Q: The target is a restriction endonuclease, or possibly one domain of it: MRQFSTDHLTETQFEKYCVDLLKAMGFVNVRWRKGTGLSSSPSDQGRDIECEFVRTEIDNAVYVERWFVECKHYKQGVPPTKIAGALAWAEAESPDVLLLVASNFFSNPAKEHLEKYKANNRPRFRIKTWELPDLEAASKGKPLLLSNMVWRKSSTS

The starting minibinder is: SEEIREELKNFGESAKHNMKRIKEQFKASGSPNSDEKLKEVLRKYEKVMKKVYLRRIKELEKEQ

A: Every structure and binding outcome here is predicted, not measured.

Q: The first round makes two binder swaps, Phe11→Met and Arg56→Lys. Phe11 rests against target Val28 and Asn29, and Arg56 against target Asn29 and Arg31. Is the pair predicted to strengthen or weaken binding?

A: To weaken it greatly, so the starting design remains the baseline. No reliable bound arrangement emerges. Losing the broad aromatic ring may matter, but the effects of the two swaps can't be separated here.

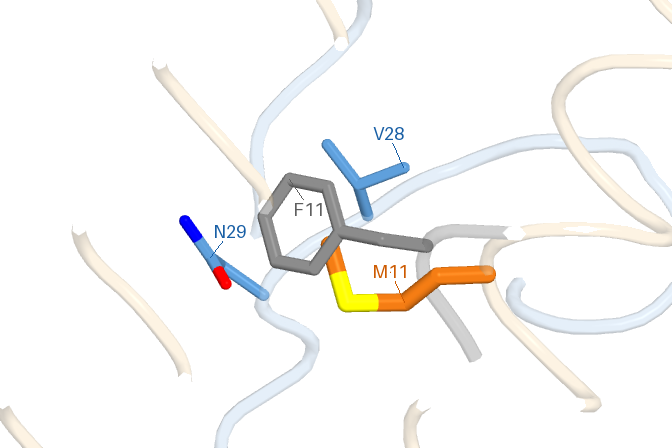
Phe11→Met beside target Val28 and Asn29, with the old side chain gray, the new one orange and target residues blue. These views use one predicted model apiece and draw its polar contacts as dashes; a bond that most other predictions lack is treated as absent in the text.

Q: Should Arg56→Lys on its own be avoided?

A: Yes, predicted binding drops, though less than with the pair, and the binder again has no dependable placement. Lysine keeps a positive charge near target Arg31 while giving up arginine's flat end, which may be a poor trade.

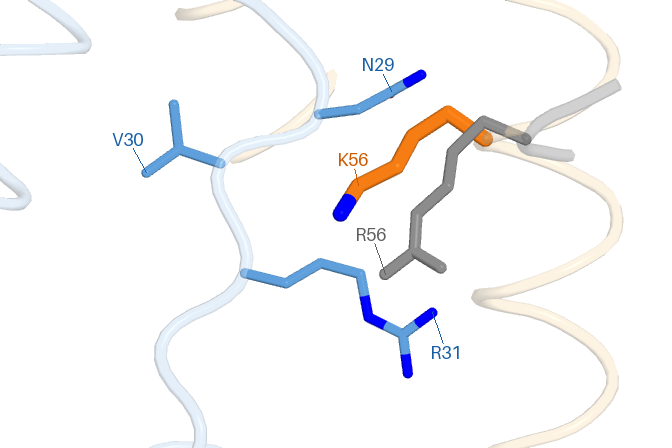
Arg56→Lys near target Asn29, Val30 and Arg31.

Q: Binder Lys44 hydrogen-bonds to the backbone of target Asn60 and leans on Val62. What is the predicted consequence of Lys44→Trp?

A: Decline. It is a steep one, with no convincing complex. Tryptophan probably can't reproduce the reach of lysine's flexible chain to that backbone.

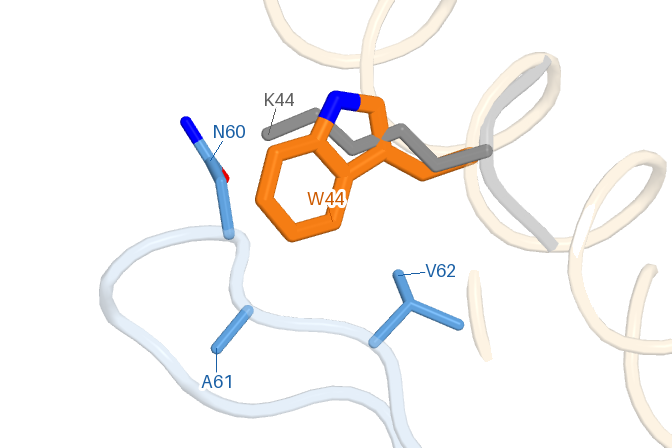
Lys44→Trp overlaid on the baseline pose, with target Asn60, Ala61 and Val62.

Q: Binder His17 lies against target Met25. Does His17→Tyr leave binding intact?

A: Yes, and it is predicted to improve it, making this the baseline. Tyrosine keeps the Met25 contact and adds target Gly26. Its larger ring probably covers this patch more fully.

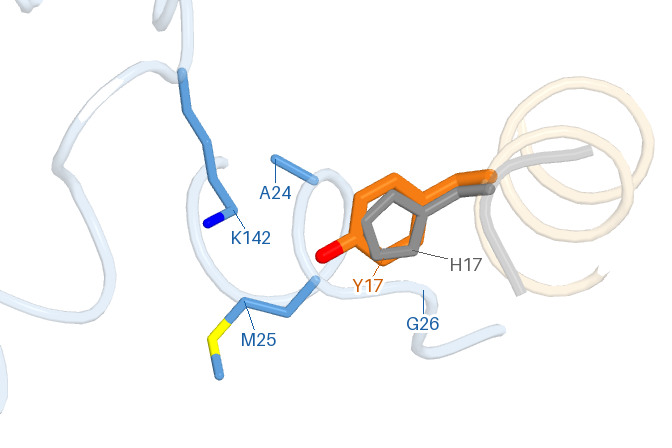
His17→Tyr with target Ala24, Met25, Gly26 and Lys142.

Q: Next come Glu6→Ser and Glu7→Gln. Binder Glu6 has no lasting contact, and Glu7 only grazes target Asn29. Is predicted binding stronger or weaker?

A: Stronger, and both swaps join the baseline. Ser6 brushes target Lys23, Gln7 brushes Asn29 and Val30, and binder Asn10 gains a hydrogen bond to the backbone of target Phe27. Removing two negative charges may let the first helix settle closer, though neither swap can claim the gain alone.

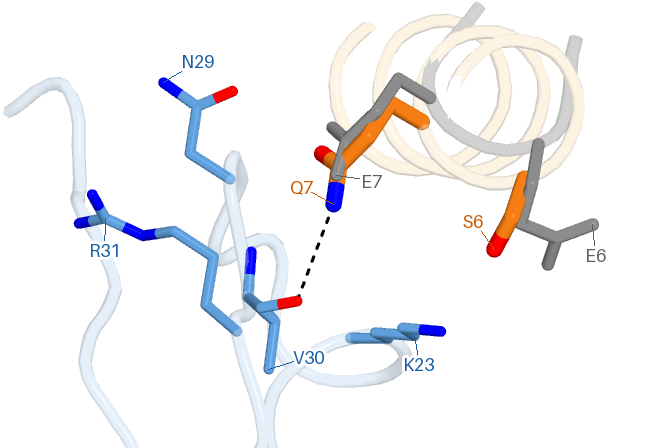
Glu6→Ser and Glu7→Gln near target Lys23, Asn29, Val30 and Arg31.

Q: Neither Gln25 nor Ser29 of the binder keeps a contact with the target. Should Gln25→Met with Ser29→Ala be avoided?

A: Not necessarily; the prediction is about neutral, and the baseline stands. The methionine just reaches target Thr56 and the alanine makes no steady contact, so both seem peripheral.

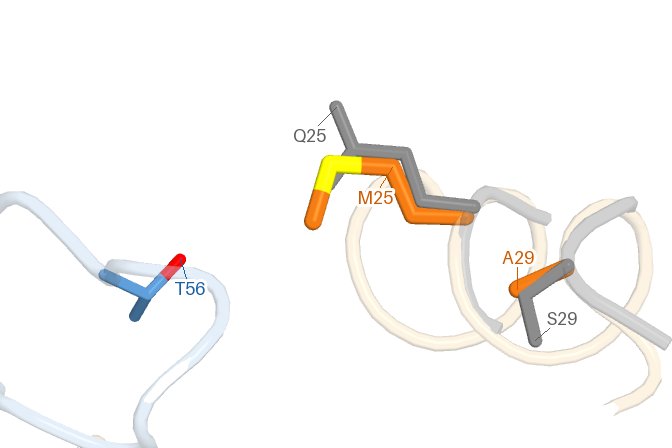
Gln25→Met and Ser29→Ala, with target Thr56.

Q: Now Tyr17→Ile, Gln25→Met and Met49→Leu. Tyr17 covers target Met25 and Gly26, Gln25 has no stable partner, and Met49 meets target Val28 and Val54. What is the predicted consequence?

A: Decline, and by a wide margin. Ile17 contacts target Ala24 and Gly26 but loses Met25, while Leu49 keeps Val28 but loses Val54. The new methionine skims Thr56. Either lost hydrophobic contact could be responsible.

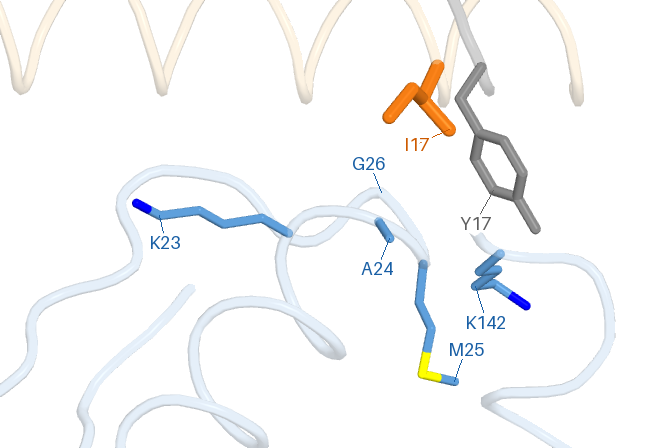
Tyr17→Ile near target Ala24, Met25 and Gly26.

Q: Binder Gln7 lightly touches target Asn29 and Val30. Does Gln7→Ala leave binding intact?

A: No, it is predicted to impair it. Alanine makes no lasting contact, suggesting that even glutamine's light touch is useful and needs a longer side chain.

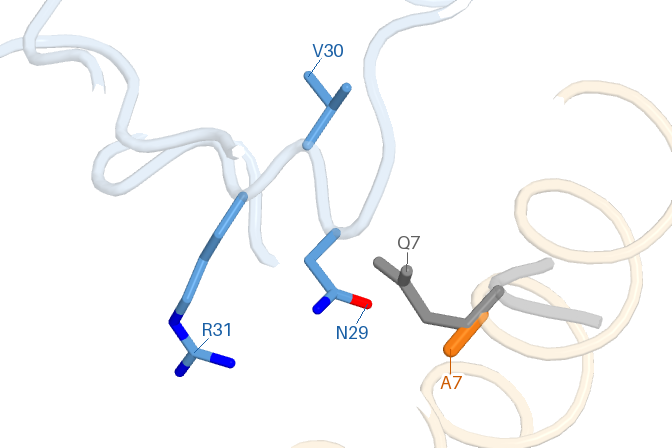
Gln7→Ala near target Asn29, Val30 and Arg31.

Q: Binder Asn10 sits against target Lys23 and hydrogen-bonds to the Phe27 backbone. Is Asn10→Glu predicted to strengthen or weaken binding?

A: To weaken it sharply. Glutamate stays against Lys23 and forms a salt bridge with it, but the backbone bond disappears. Binder Phe11 loses target Val28 and Asn29, and binder Ser14 stops packing on Gly26, although binder Asn18 picks that residue up. Asparagine's amide can donate a hydrogen bond and glutamate's carboxylate cannot, so the swap may remove an anchor that positions the helix.

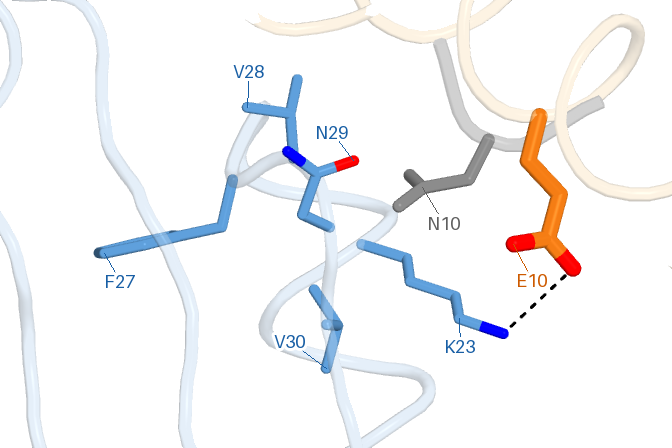
Asn10→Glu with target Lys23, Phe27, Val28 and Asn29.

Q: Binder Tyr45 presses on target Val54. Should Tyr45→His be avoided?

A: Yes, modelled binding falls. Histidine still meets Val54, and binder Arg21 gains contact with target Phe53, so no lost contact explains it. A smaller, more polar ring may simply cover valine less well.

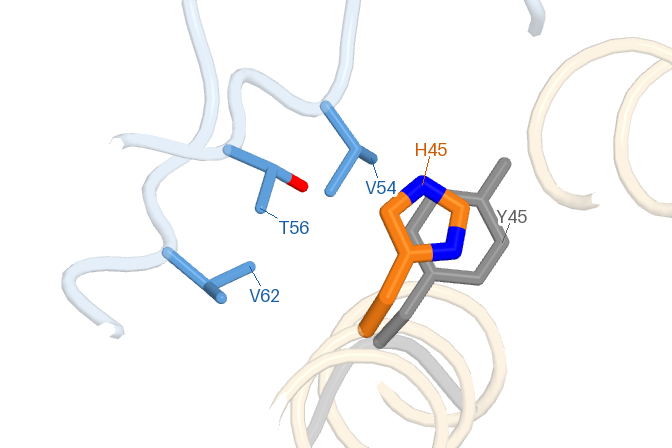
Tyr45→His near target Val54, Thr56 and Val62.

Q: This round combines Met19→Lys, Arg21→Gln and Arg56→Tyr. Met19 has no steady partner, Arg21 grazes target Phe53, and Arg56 lies against target Asn29 and the like-charged Arg31. A verdict on the predicted effect?

A: Improvement. All three enter the baseline. Lys19 and Gln21 make no lasting contacts, and Tyr56 only skims Asn29. Elsewhere, binder Ser6 gains a hydrogen bond to target Lys23, and binder Gln7 settles onto Asn29. Relieving repulsion with Arg31, which lysine at 56 would not do, is a plausible reason, but no swap here is isolated.

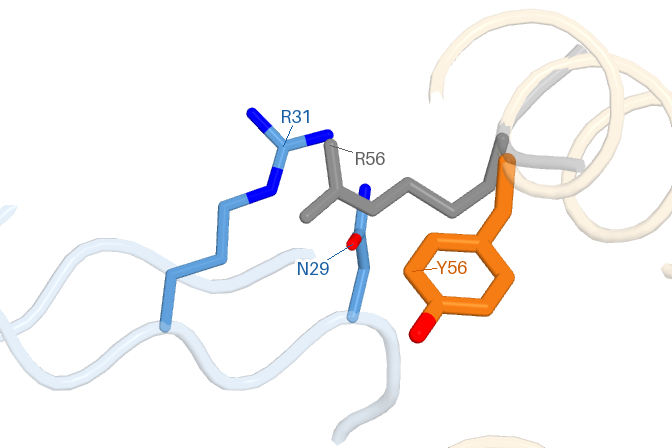
Arg56→Tyr beside target Asn29 and Arg31.

Q: Take Ser1→Asn, Ser14→Ala and Gln25→Met. Ser1 makes no steady contact, Ser14 sits on target Gly26 and bonds to the Phe27 backbone, and Gln25 now brushes target Thr56. Does binding stay intact?

A: Yes, it is essentially untouched in the prediction, and the baseline is unchanged. Asn1 stays out of contact, Ala14 keeps Gly26 without the hydrogen bond, and the methionine packs against target Ile58. Small size may matter more than the hydroxyl at 14, or the new contact may offset the loss.

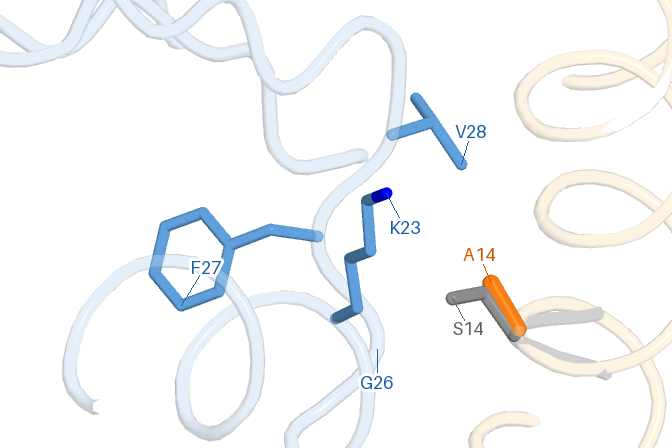
Ser14→Ala with target Gly26, Phe27 and Val28.

Q: In this baseline, Gln7 rests on target Asn29 and hydrogen-bonds to the Val30 backbone, while Gln25 grazes Thr56. Are Gln7→Tyr and Gln25→Phe together predicted to strengthen or weaken binding?

A: To weaken it severely, leaving no trustworthy pose. A rigid ring at 7 probably can't mimic glutamine's backbone bond, though the phenylalanine may contribute too.

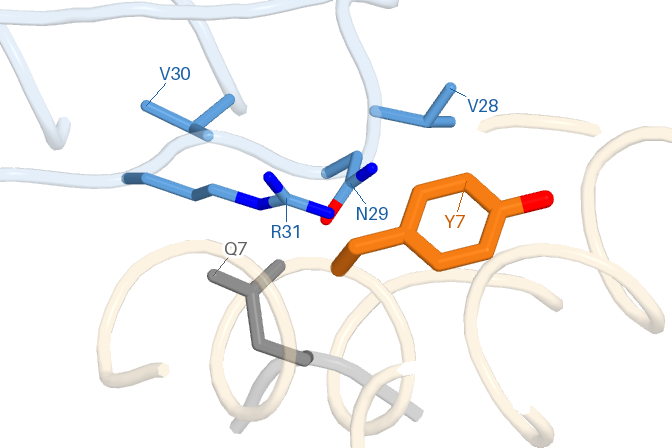
Gln7→Tyr overlaid on the baseline pose, near target Asn29, Val30 and Arg31.

Q: Consider Gln7→Trp, Lys44→Leu and Val48→Ile. Gln7 and Lys44 bond to the target backbone at Val30 and Asn60 respectively, and Val48 nestles against target Val54 and Val62. Should this set be avoided?

A: Yes, predicted binding plunges and no clear complex forms. Two backbone-bonding side chains are replaced at once, which could be enough, so isoleucine at 48 can't be judged.

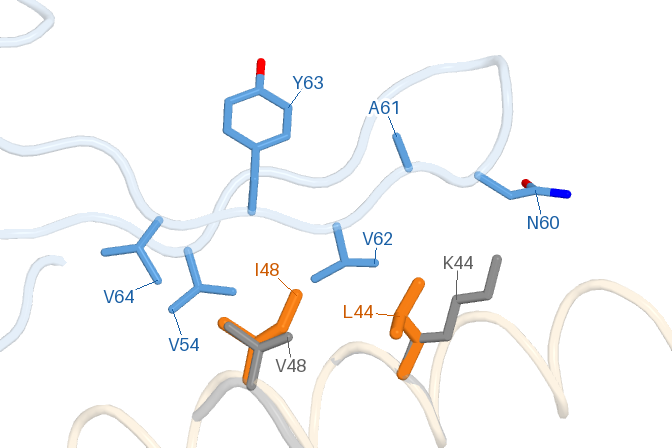
Lys44→Leu and Val48→Ile overlaid on the baseline pose, with target Val54, Asn60, Val62 and Val64.

Q: Binder Tyr17 now lies on target Met25, and binder Val41 on target Thr56 and Asn60. What is predicted for Tyr17→Phe with Val41→Thr?

A: Decline. Phe17 keeps Met25, and Thr41 keeps Thr56 and hydrogen-bonds to Asn60, but binder Met49 loses target Val28. The missing tyrosine hydroxyl or the added polarity at 41 could be the cost; the contacts don't settle which.

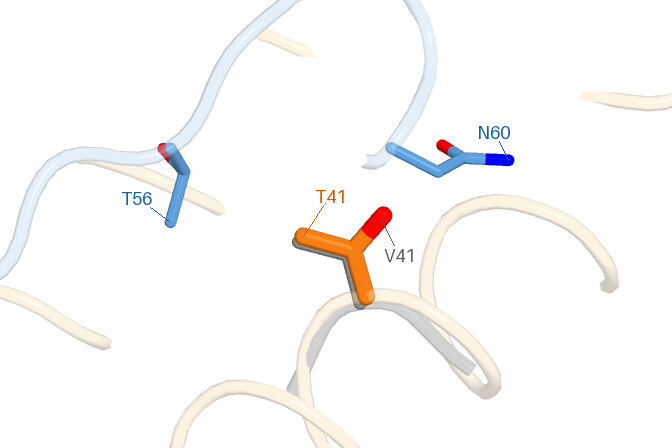
Val41→Thr beside target Thr56 and Asn60.

Q: With Gln25 just touching target Thr56 and Tyr45 against target Val54, does Gln25→Met plus Tyr45→His leave binding intact?

A: No, it is predicted to impair it badly. His45 retains Val54, but the methionine finds no steady partner. Binder Ser6 loses its bond to target Lys23, and binder Asn18 loses target Phe53. Histidine is the likelier cause, since it hurts alone in an earlier baseline, whereas Gln25→Met appears in neutral variants.

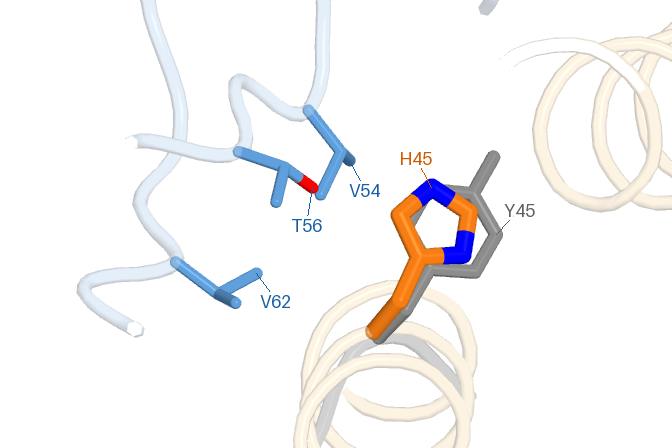
Tyr45→His with target Val54, Thr56 and Val62.

Q: Next are Phe11→Met, Ser14→Asp and Arg55→Gly. Phe11 covers target Val28 and Asn29, Ser14 meets Gly26 and the Phe27 backbone, and Arg55 forms a salt bridge with target Glu52. Stronger or weaker?

A: Much weaker in the prediction, with no settled docking. Each swap has a possible cost: methionine lacks the ring, aspartate brings charge against the target's backbone, and glycine removes the salt bridge and tends to loosen helices.

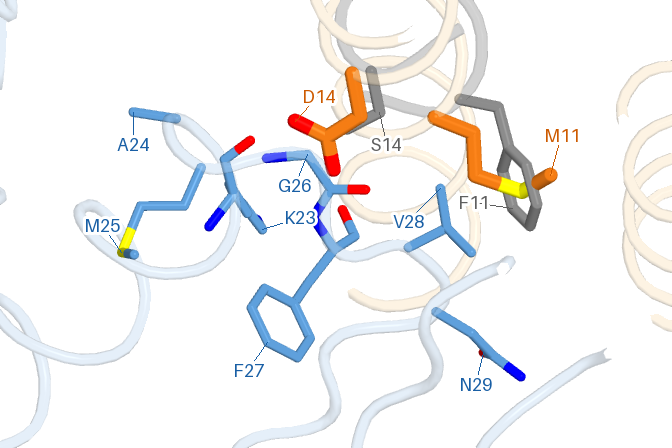
Phe11→Met and Ser14→Asp overlaid on the baseline pose, along target Gly26, Phe27, Val28 and Asn29.

Q: Binder Val41 contacts target Thr56 and Asn60, Val48 contacts Val54 and Val62, and Val52 contacts Val64. Should Val41→Asp, Val48→Met and Val52→Ser together be avoided?

A: Yes, computed binding drops heavily, and the binder's position becomes uncertain. Turning two of these valines polar probably spoils the hydrophobic face that the second helix presents to the target's strands, though the blame can't be divided.

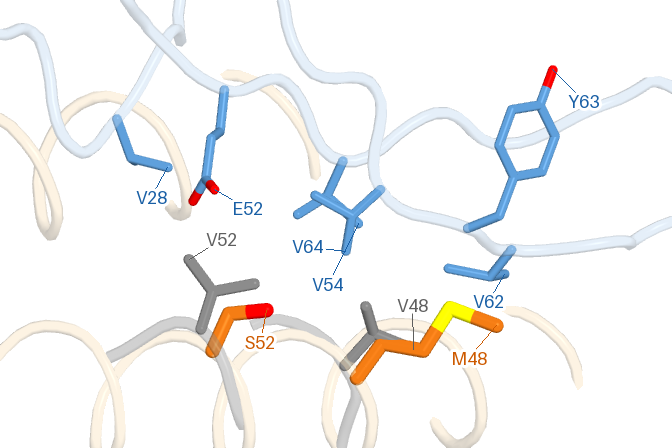
Val48→Met and Val52→Ser overlaid on the baseline pose, with target Val54, Val62 and Val64.

Q: Binder Tyr17 rests on target Met25. What verdict describes the predicted effect of Tyr17→Ile alone?

A: Decline. Isoleucine contacts target Ala24 instead of Met25. Hydrophobicity alone seems insufficient, and this short, branched side chain probably lacks the ring's reach. The drop is smaller than when Gln25→Met and Met49→Leu accompany it, although the baselines differ.

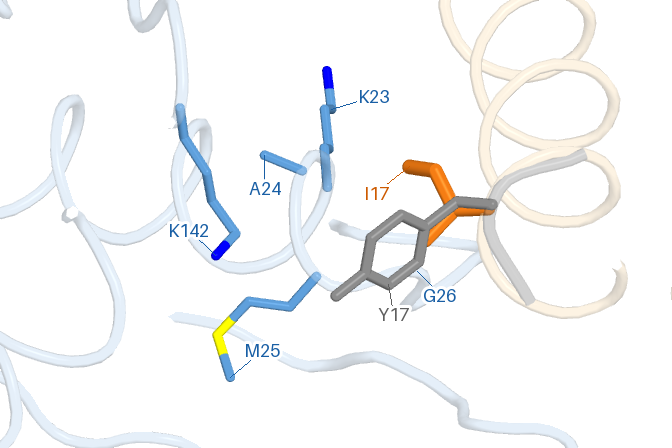
Tyr17→Ile with target Ala24, Met25, Gly26 and Lys142.

Q: Which design comes out best overall?

A: The one carrying Glu6→Ser, Glu7→Gln, His17→Tyr, Met19→Lys, Arg21→Gln and Arg56→Tyr. It is predicted to bind far better than the start, with a confidently modelled interface.

Its sequence is: SEEIRSQLKNFGESAKYNKKQIKEQFKASGSPNSDEKLKEVLRKYEKVMKKVYLRYIKELEKEQ

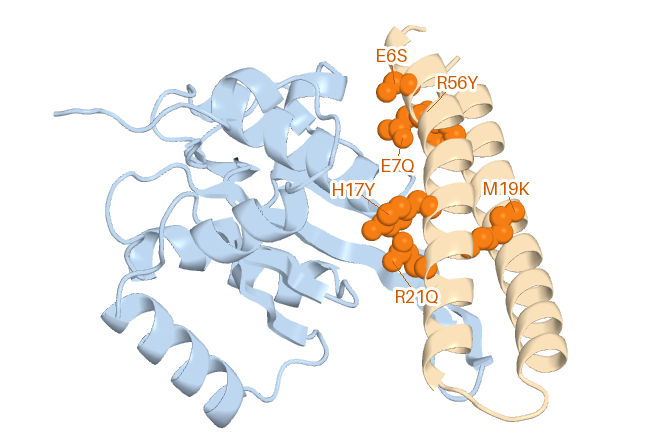
The final complex, with the target pale blue, the binder pale orange and side chains that differ from the start as orange spheres.

Q: What does this target want from a binder?

A: On the binder's first helix, the predictions favor neutral polar side chains that bond to the target's backbone: Gln7 to Val30, Asn10 and Ser14 to Phe27, and Asn18 to Gly26. Position 14 may also accept alanine. Ser6 bonds to target Lys23, Phe11 covers Val28 and Asn29, Ile22 meets Thr56, and tyrosine is the preferred residue tried at 17, against target Met25.

On the second helix, they favor a largely hydrophobic face of Val41, Tyr45, Val48, Met49 and Val52, laid over target Val28, Val54, Thr56, Val62 and Val64. Around it, binder Lys44 bonds to the target's Asn60 backbone, while binder Arg55 and Glu59 pair with target Glu52 and Arg31.

They count against alanine at 7, glutamate at 10, isoleucine at 17, tryptophan at 44, histidine at 45 and lysine at 56. Combined swaps also cast doubt on rings at 7, methionine at 11 and polar replacements for the valines. Above all, the predictions favor keeping backbone bonds and hydrophobic coverage over trading them for a new salt bridge.